Q: How does a binder grip a surface where acidic and basic side chains sit among hydrophobic patches and exposed backbone? That is the problem at this site on molybdenum cofactor guanylyltransferase from a Myxococcales bacterium.

The target sequence is: MWVGIFIGGQSRRMGGFPKGLLEAPDGRRIIERVIDEAERALPAASIRLIGEHPAYGFLGLPQIADDPPGIGPLGGFLAALSAARDSAVQRLVILSCDLPYVGGPLIRRLAEFAPEAPAVAPVDAARGGGEARWQPFFGHYRVEPSLVAASALHASGRRSLQGLFANLEDAVELPLGDEERAQLRDWDSPLDRQS

The starting binder, a nanobody, is: QVQLVESGGGLVQPGGSLRLSCAASGFPNGLRNMGWFRQDPGKEREFVAALRWGDGSTAYADSVKGRFTISRDNAKNTLYLQMNNPKPEDTAVYYCARIGYVRPNLSEDDVLYWGQGTQVTVSS

Here is the predicted structure of the unmutated complex.
Amino acid sequence: MWVGIFIGGQSRRMGGFPKGLLEAPDGRRIIERVIDEAERALPAASIRLIGEHPAYGFLGLPQIADDPPGIGPLGGFLAALSAARDSAVQRLVILSCDLPYVGGPLIRRLAEFAPEAPAVAPVDAARGGGEARWQPFFGHYRVEPSLVAASALHASGRRSLQGLFANLEDAVELPLGDEERAQLRDWDSPLDRQS
Amino acid sequence: QVQLVESGGGLVQPGGSLRLSCAASGFPNGLRNMGWFRQDPGKEREFVAALRWGDGSTAYADSVKGRFTISRDNAKNTLYLQMNNPKPEDTAVYYCARIGYVRPNLSEDDVLYWGQGTQVTVSS
């Protein structure tokens, strides 16, 4: 099993600053905390960074370049799934690098929930009359069916990771309680920084 | 499958030197962040030194700064603690540790894996 931590592609659309390098309340950088919690939850898993950014080089973890480049997050998903397949890895947990509150027990539950499903991820309720949205950057993927689905999405000229889940016939929602949902909040809220 | 094996402990005279070694194996992510802790009987383990494997950055507890040096050998997957000018208060069981990050004043709660420990006794 691999854990892929998504640090973004070459476009760096996360406000220009690598948000994984912000300090968490416990004094760790956010990405260091995510790595620590992932290792506590999944001690046998190999960790990879999905994307390339020189500022993360101090972590000493392999970085997987987008392939193809320039197609948004789908390029990172394709590259990570292809690298995992080429290494004979059957399961990939994908985490955002911007999870300042995530705990190891929730990561473990993600990795263990519905083990026969081709993919497992939370679904956020619809906002402002929009559709419910899968959370692909907190997901557990079987490598082969997910690579087939991601490749089909790319071949059709579509790039949205919501479309990835449409191509995964038996994907399963990870149900979250209120406390677990709070663990997936990022720091773009001024209230999070004050608490 | 993961293993941390300490060696090099023993008796040392004040003002002498001793080098501890920690051989590491089975870590799927390499030795990202490593450290040394020590324990007096009946107390929590206290931080001694830490090293970030990737760039060699280090941190030390104030009590050992300038006397102890943490270092690594990438080819051997081995962590070292060079203990120069040891004092009787440095007498403890020394533990190699895999840690989450490198900063001064880490606690036991920052440790992901412990070695089994090696005794260092500084004669008084």

A: It has to match charges, cover nonpolar groups and find partners for any polar atoms it buries. The structures and binding effects described here all come from computation rather than experiment. Numbering runs sequentially along each chain, without an antibody scheme.

Q: The starting design is the current lead. For the first round, should I prioritize R98L with G100K?

A: No, predicted binding falls. Both positions lie in CDR3, where R98 forms a salt bridge with target E39 and G100 grazes target D36. Leucine cannot keep that charge pair, and lysine adds bulk where there was no side chain. The variant cannot be placed reliably on the target, and either mutation could be responsible.

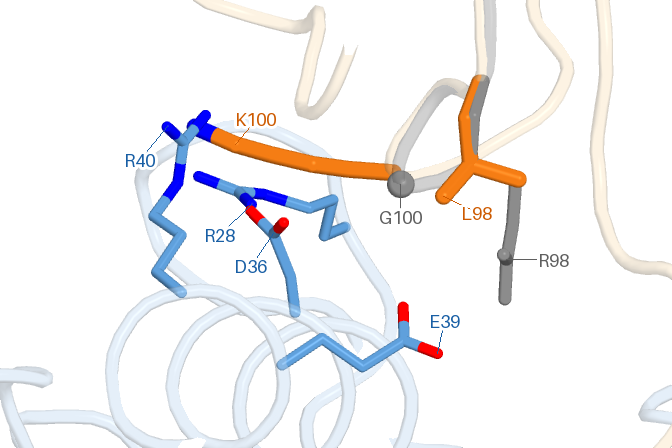
R98L and G100K are overlaid on the earlier pose near target R28, D36, E39 and R40, with old side chains gray, new ones orange and target residues blue. Only one of the repeated predictions is pictured each time, with dashes for its possible hydrogen bonds; a bond that most other predictions lack is treated as absent in the text.

Q: Should R32L with G100K bind worse than the current lead?

A: No, it should bind about the same, so the lead stays. In CDR1, R32 pairs with target E39 and rests against L61, whereas leucine contacts target I35. K100 lies against target R28, bringing like charges together. Other contacts rearrange, including a new salt bridge from binder R103 to target E23, so gains and losses may cancel.

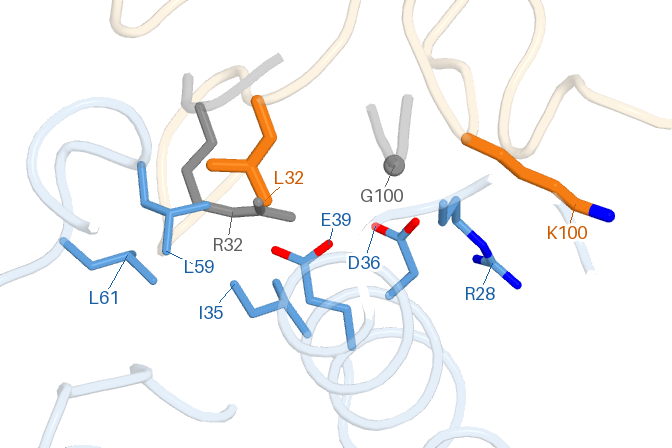
R32L and G100K are shown with target R28, I35, E39 and L61.

Q: Does G54S bind more tightly or more loosely?

A: More tightly, by prediction, and it becomes the current lead. G54 in CDR2 has no stable contact, while serine hydrogen-bonds to the backbone of target F58. Binder Y113 also gains a hydrogen bond to the backbone of target E39. The small hydroxyl plausibly helps by satisfying an exposed backbone group with little added bulk.

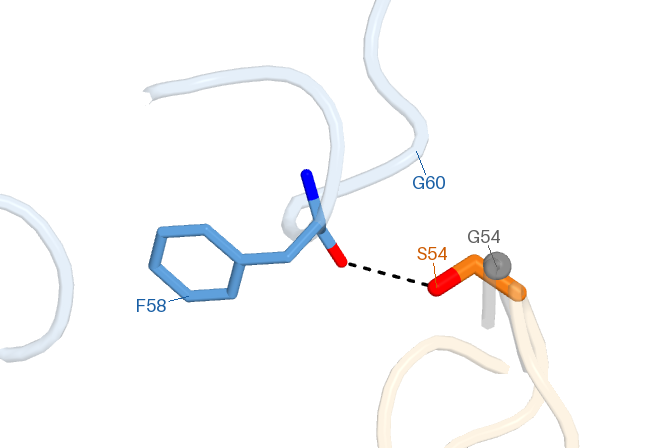
G54S is shown beside target F58 and G60.

Q: Describe how N29M with V111D compares with the current lead.

A: It is predicted to bind far more weakly. N29 in CDR1 hydrogen-bonds to target E39 and the backbone of A45 and I47, while nestling against S46 and I47. Methionine lacks the amide for that network. V111 in CDR3 only brushes target R40, which makes N29M the likelier cause, but the pair gives no trustworthy bound structure to check.

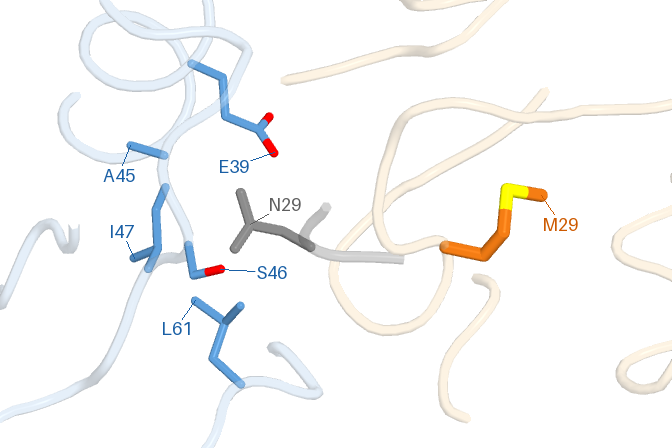
N29M is overlaid on the earlier pose near target E39, A45, S46 and I47.

Q: Is P28V with N29H worth prioritizing?

A: No, predicted binding falls sharply, and no dependable binding geometry emerges. In the lead, P28 in CDR1 sits against target A44 and A45, next to the backbone that N29 holds. Valine frees a loop that proline constrains, and histidine places its polar atoms differently from asparagine. Either could spoil a close fit.

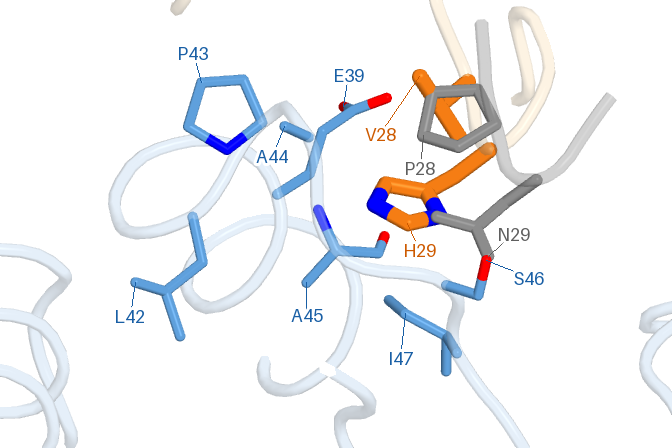
P28V and N29H are shown with target E39, A44, A45, S46 and I47.

Q: Should I expect R32V with R98I to bind worse?

A: Yes, the prediction is far worse. In the current lead, binder R32 forms salt bridges with target D36 and E39 and touches I35 and L61, while binder R98 also pairs with E39. The variant has no convincing placement. Removing both positive charges probably leaves this acidic helix face without partners.

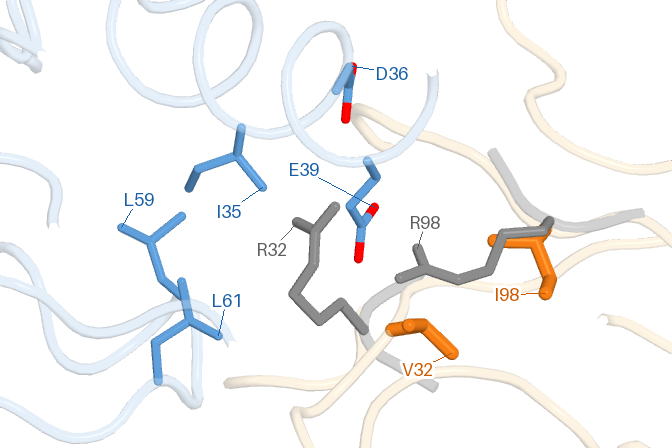
R32V and R98I are overlaid on the earlier pose near target I35, D36, E39 and L61.

Q: Does Y101F tighten or loosen binding?

A: Neither; modelled binding is about the same, and the mutation is not kept. Both rings at this CDR3 position lie against target R28, suggesting that the hydroxyl matters little in this arrangement. Binder Y113 loses its hydrogen bond to the backbone of target E39 without an evident net cost.

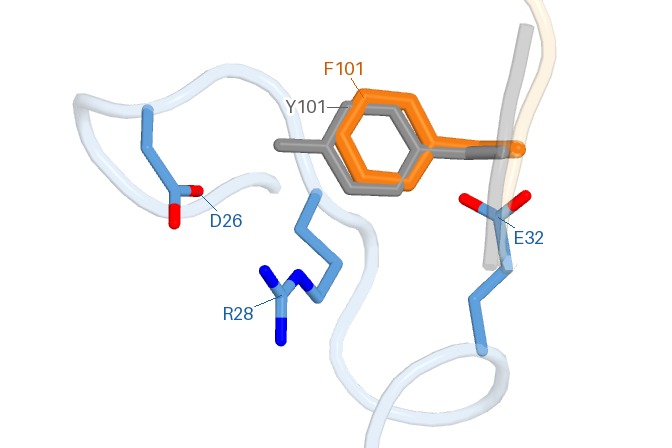
Y101F is shown with target D26, R28 and E32.

Q: How does S54P with Y113I compare?

A: It is predicted to bind more tightly and becomes the current lead. The binder shifts on the target. P54 gives up the serine hydrogen bond and only skims target F58, while I113 in CDR3 trades the tyrosine hydrogen bond for contact with target P43. Binder R32 also loses its salt bridge to target D36. Nonpolar packing and the new seating may outweigh these losses, but neither mutation can be credited alone.

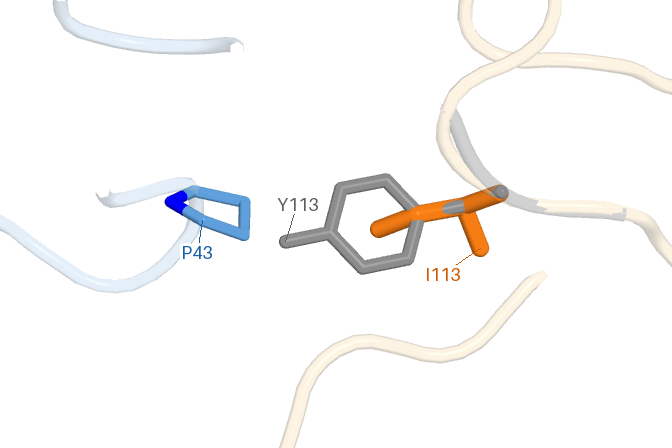
Y113I is shown beside target P43, with the old binder overlaid on the new pose.

Q: Should I prioritize N29I with I113T?

A: No, expected binding drops steeply, and the variant's position on the target is uncertain. Isoleucine cannot reproduce the side-chain hydrogen bonds from binder N29 to the backbone of target A45 and I47. Threonine offers target P43 less nonpolar surface than I113 does. Both losses may contribute.

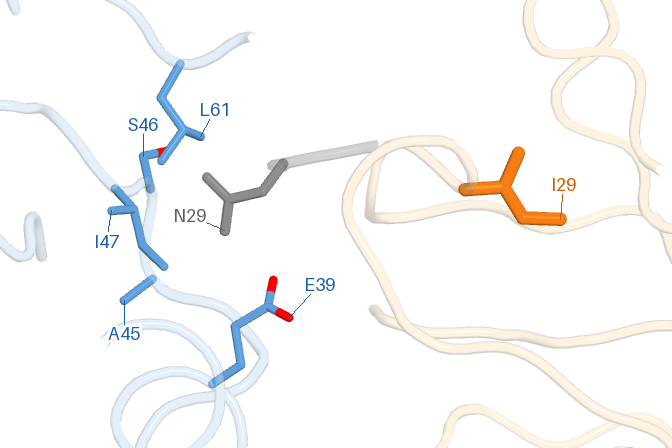
N29I is overlaid on the earlier pose near target A45, S46 and I47.

Q: Would P28E bind worse than the current lead?

A: Yes, far worse in the prediction, with no reliable complex. Binder P28 fits against target A44, A45 and S46, none of which offers glutamate a positive charge. This round isolates the position, and suggests that it needs the compact nonpolar ring of proline, its hold on the loop, or both.

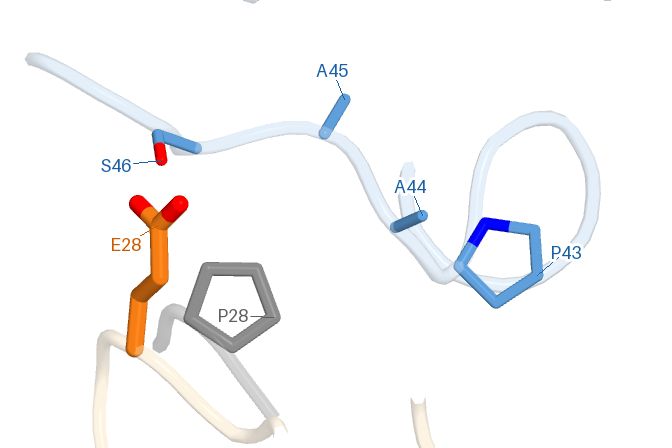
P28E is overlaid on the earlier pose near target P43, A44, A45 and S46.

Q: Is R52E with G100F tighter or looser?

A: Looser, as modelled. Neither residue at CDR2 position 52 contacts the target steadily. F100 now rests against target D36 and R40, and binder Y101 gains a hydrogen bond to the backbone of target D26. These added contacts do not explain the decline.

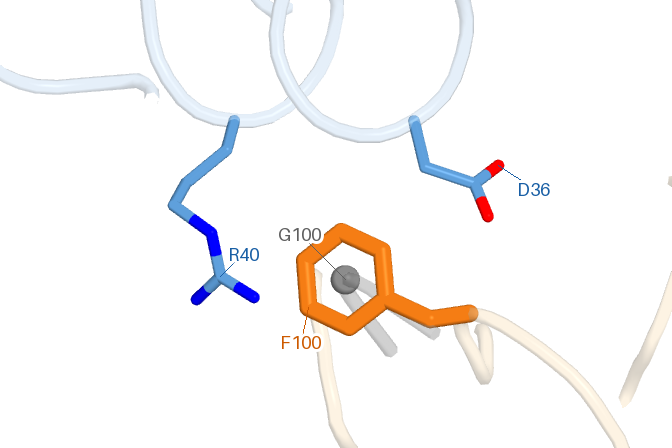
G100F is shown with target D36 and R40.

Q: Describe how P28R with R32S fares.

A: Predicted binding is far weaker, and no clear bound arrangement appears. A long, charged arginine replaces the proline that fits target A44, A45 and S46. Serine cannot keep the salt bridge from binder R32 to target E39 and may not reach target L61. The result resembles P28E, although here the cause could be shared.

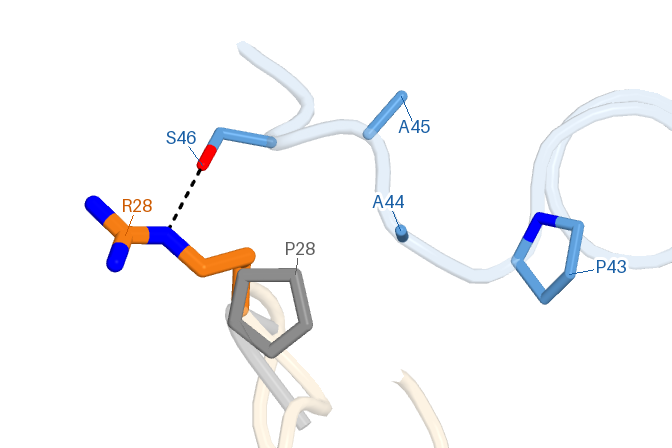
Binder P28R is shown with target P43, A44, A45 and S46.

Q: Does P54Y with R98N deserve priority?

A: Not particularly; computed binding is about unchanged, and the lead stays. Neither new residue holds a lasting contact, so the salt bridge from binder R98 to target E39 disappears, while binder Y101 gains contact with target L59. That bridge may be dispensable with binder R32 still present, or its loss may be offset.

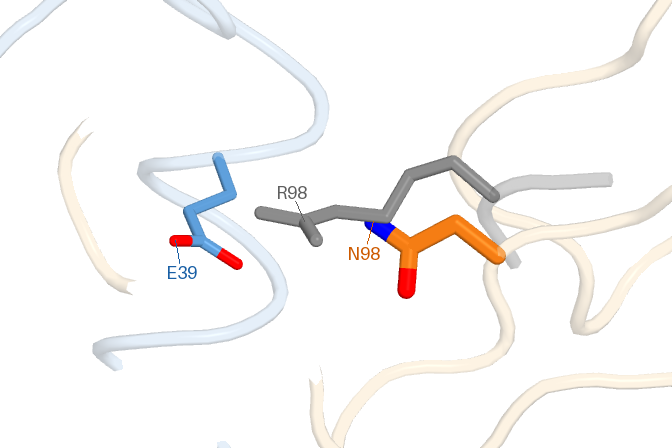
R98N is shown beside target E39.

Q: Should R52Y with Y101F bind worse?

A: No, it is predicted to bind far better and becomes the current lead. Y101 touches target R28 and D36, whereas F101 settles among target E32, I35, D36 and L59 and makes a backbone hydrogen bond to D36. Binder L112 loses contact with target R40, and position 52 still has no steady partner.

Covering I35 and L59 with a nonpolar ring is a plausible source of the gain. However, Y101F alone is neutral in the earlier round, so the benefit may depend on R52Y or on the intervening shift in pose.

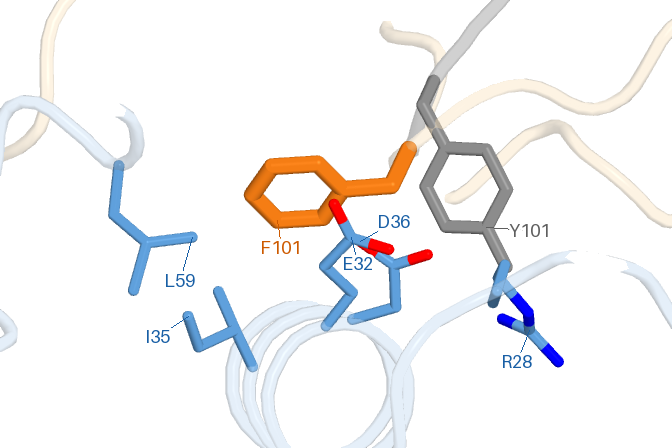
Y101F is shown with target E32, I35, D36 and L59, with the old binder overlaid on the new pose.

Q: Does F101Y with I113Y bind more tightly or more loosely?

A: More loosely, according to the prediction. Y101 keeps the phenylalanine's contacts and adds target R28, Y113 still meets target P43, and binder D109 and L112 gain contacts with target R40. The contacts alone do not account for the loss. Partly burying a hydroxyl may carry a cost, but this round cannot separate the two tyrosines.

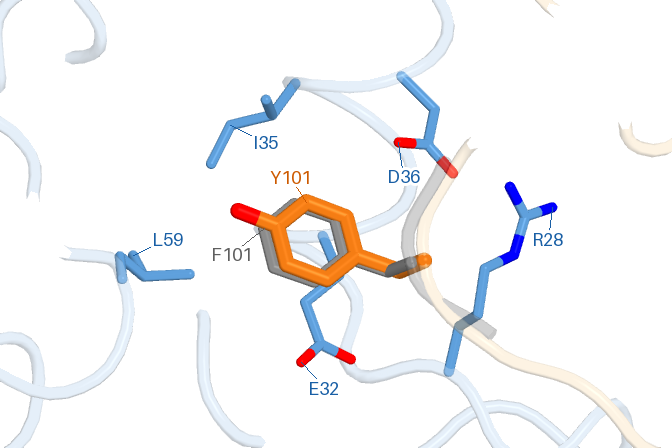
F101Y is shown with target R28, E32, I35, D36 and L59.

Q: How does G100S with L112Q compare with the current lead?

A: It is expected to bind far more weakly and has no credible placement. In CDR3, L112 lies against target D36 and E39, and G100 just reaches D36. Glutamine may replace useful nonpolar packing with an unsatisfied amide, while serine may crowd or reshape the loop.

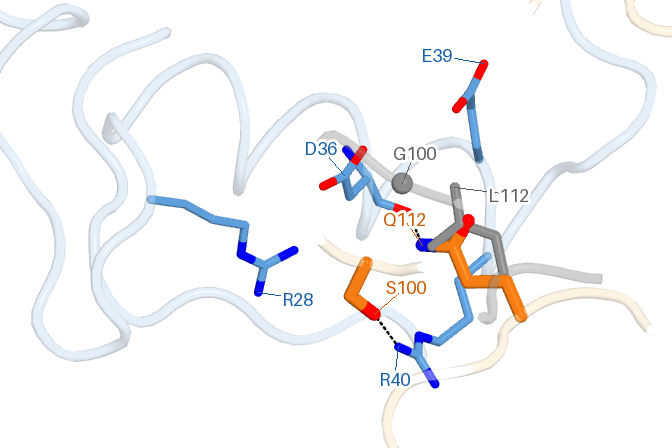
G100S and L112Q are shown with target R28, D36, E39 and R40.

Q: Which design comes out best overall?

A: The one carrying R52Y, G54P, Y101F and Y113I. It is predicted to bind far better than the start, and its interface is modelled with confidence.

Its sequence is: QVQLVESGGGLVQPGGSLRLSCAASGFPNGLRNMGWFRQDPGKEREFVAALYWPDGSTAYADSVKGRFTISRDNAKNTLYLQMNNPKPEDTAVYYCARIGFVRPNLSEDDVLIWGQGTQVTVSS

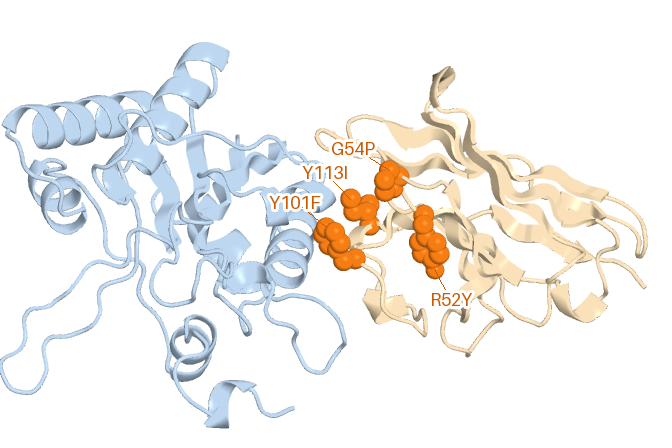
The final complex shows the target in pale blue and the binder in pale orange, with side chains that differ from the start as orange spheres.

Q: What does this target want from a binder?

A: The predictions favor a close CDR1 fit along target A44 to I47, with a compact proline at binder position 28 and an asparagine at 29 to hydrogen-bond to the backbone. In CDR3 they favor nonpolar packing: F101 against target I35 and L59, L112 along target D36 and E39, and I113 on target P43. In CDR2, W53 covers target L59 and G60, while Y52 and P54 have support only as members of paired mutations.

They also favor keeping positive charge near the acidic helix. In the best design, binder R98 pairs with target E39 and binder R32 hydrogen-bonds to the backbone of target L59. Each arginine is replaced without net cost in one pairing, but losing both fares badly.

The predictions argue against charge at binder position 28 and against replacing N29. They also suggest caution over enlarging G100 or making L112 or I113 polar, though apart from P28E these warnings rest on paired mutations. Extra contacts alone do not ensure better predicted binding.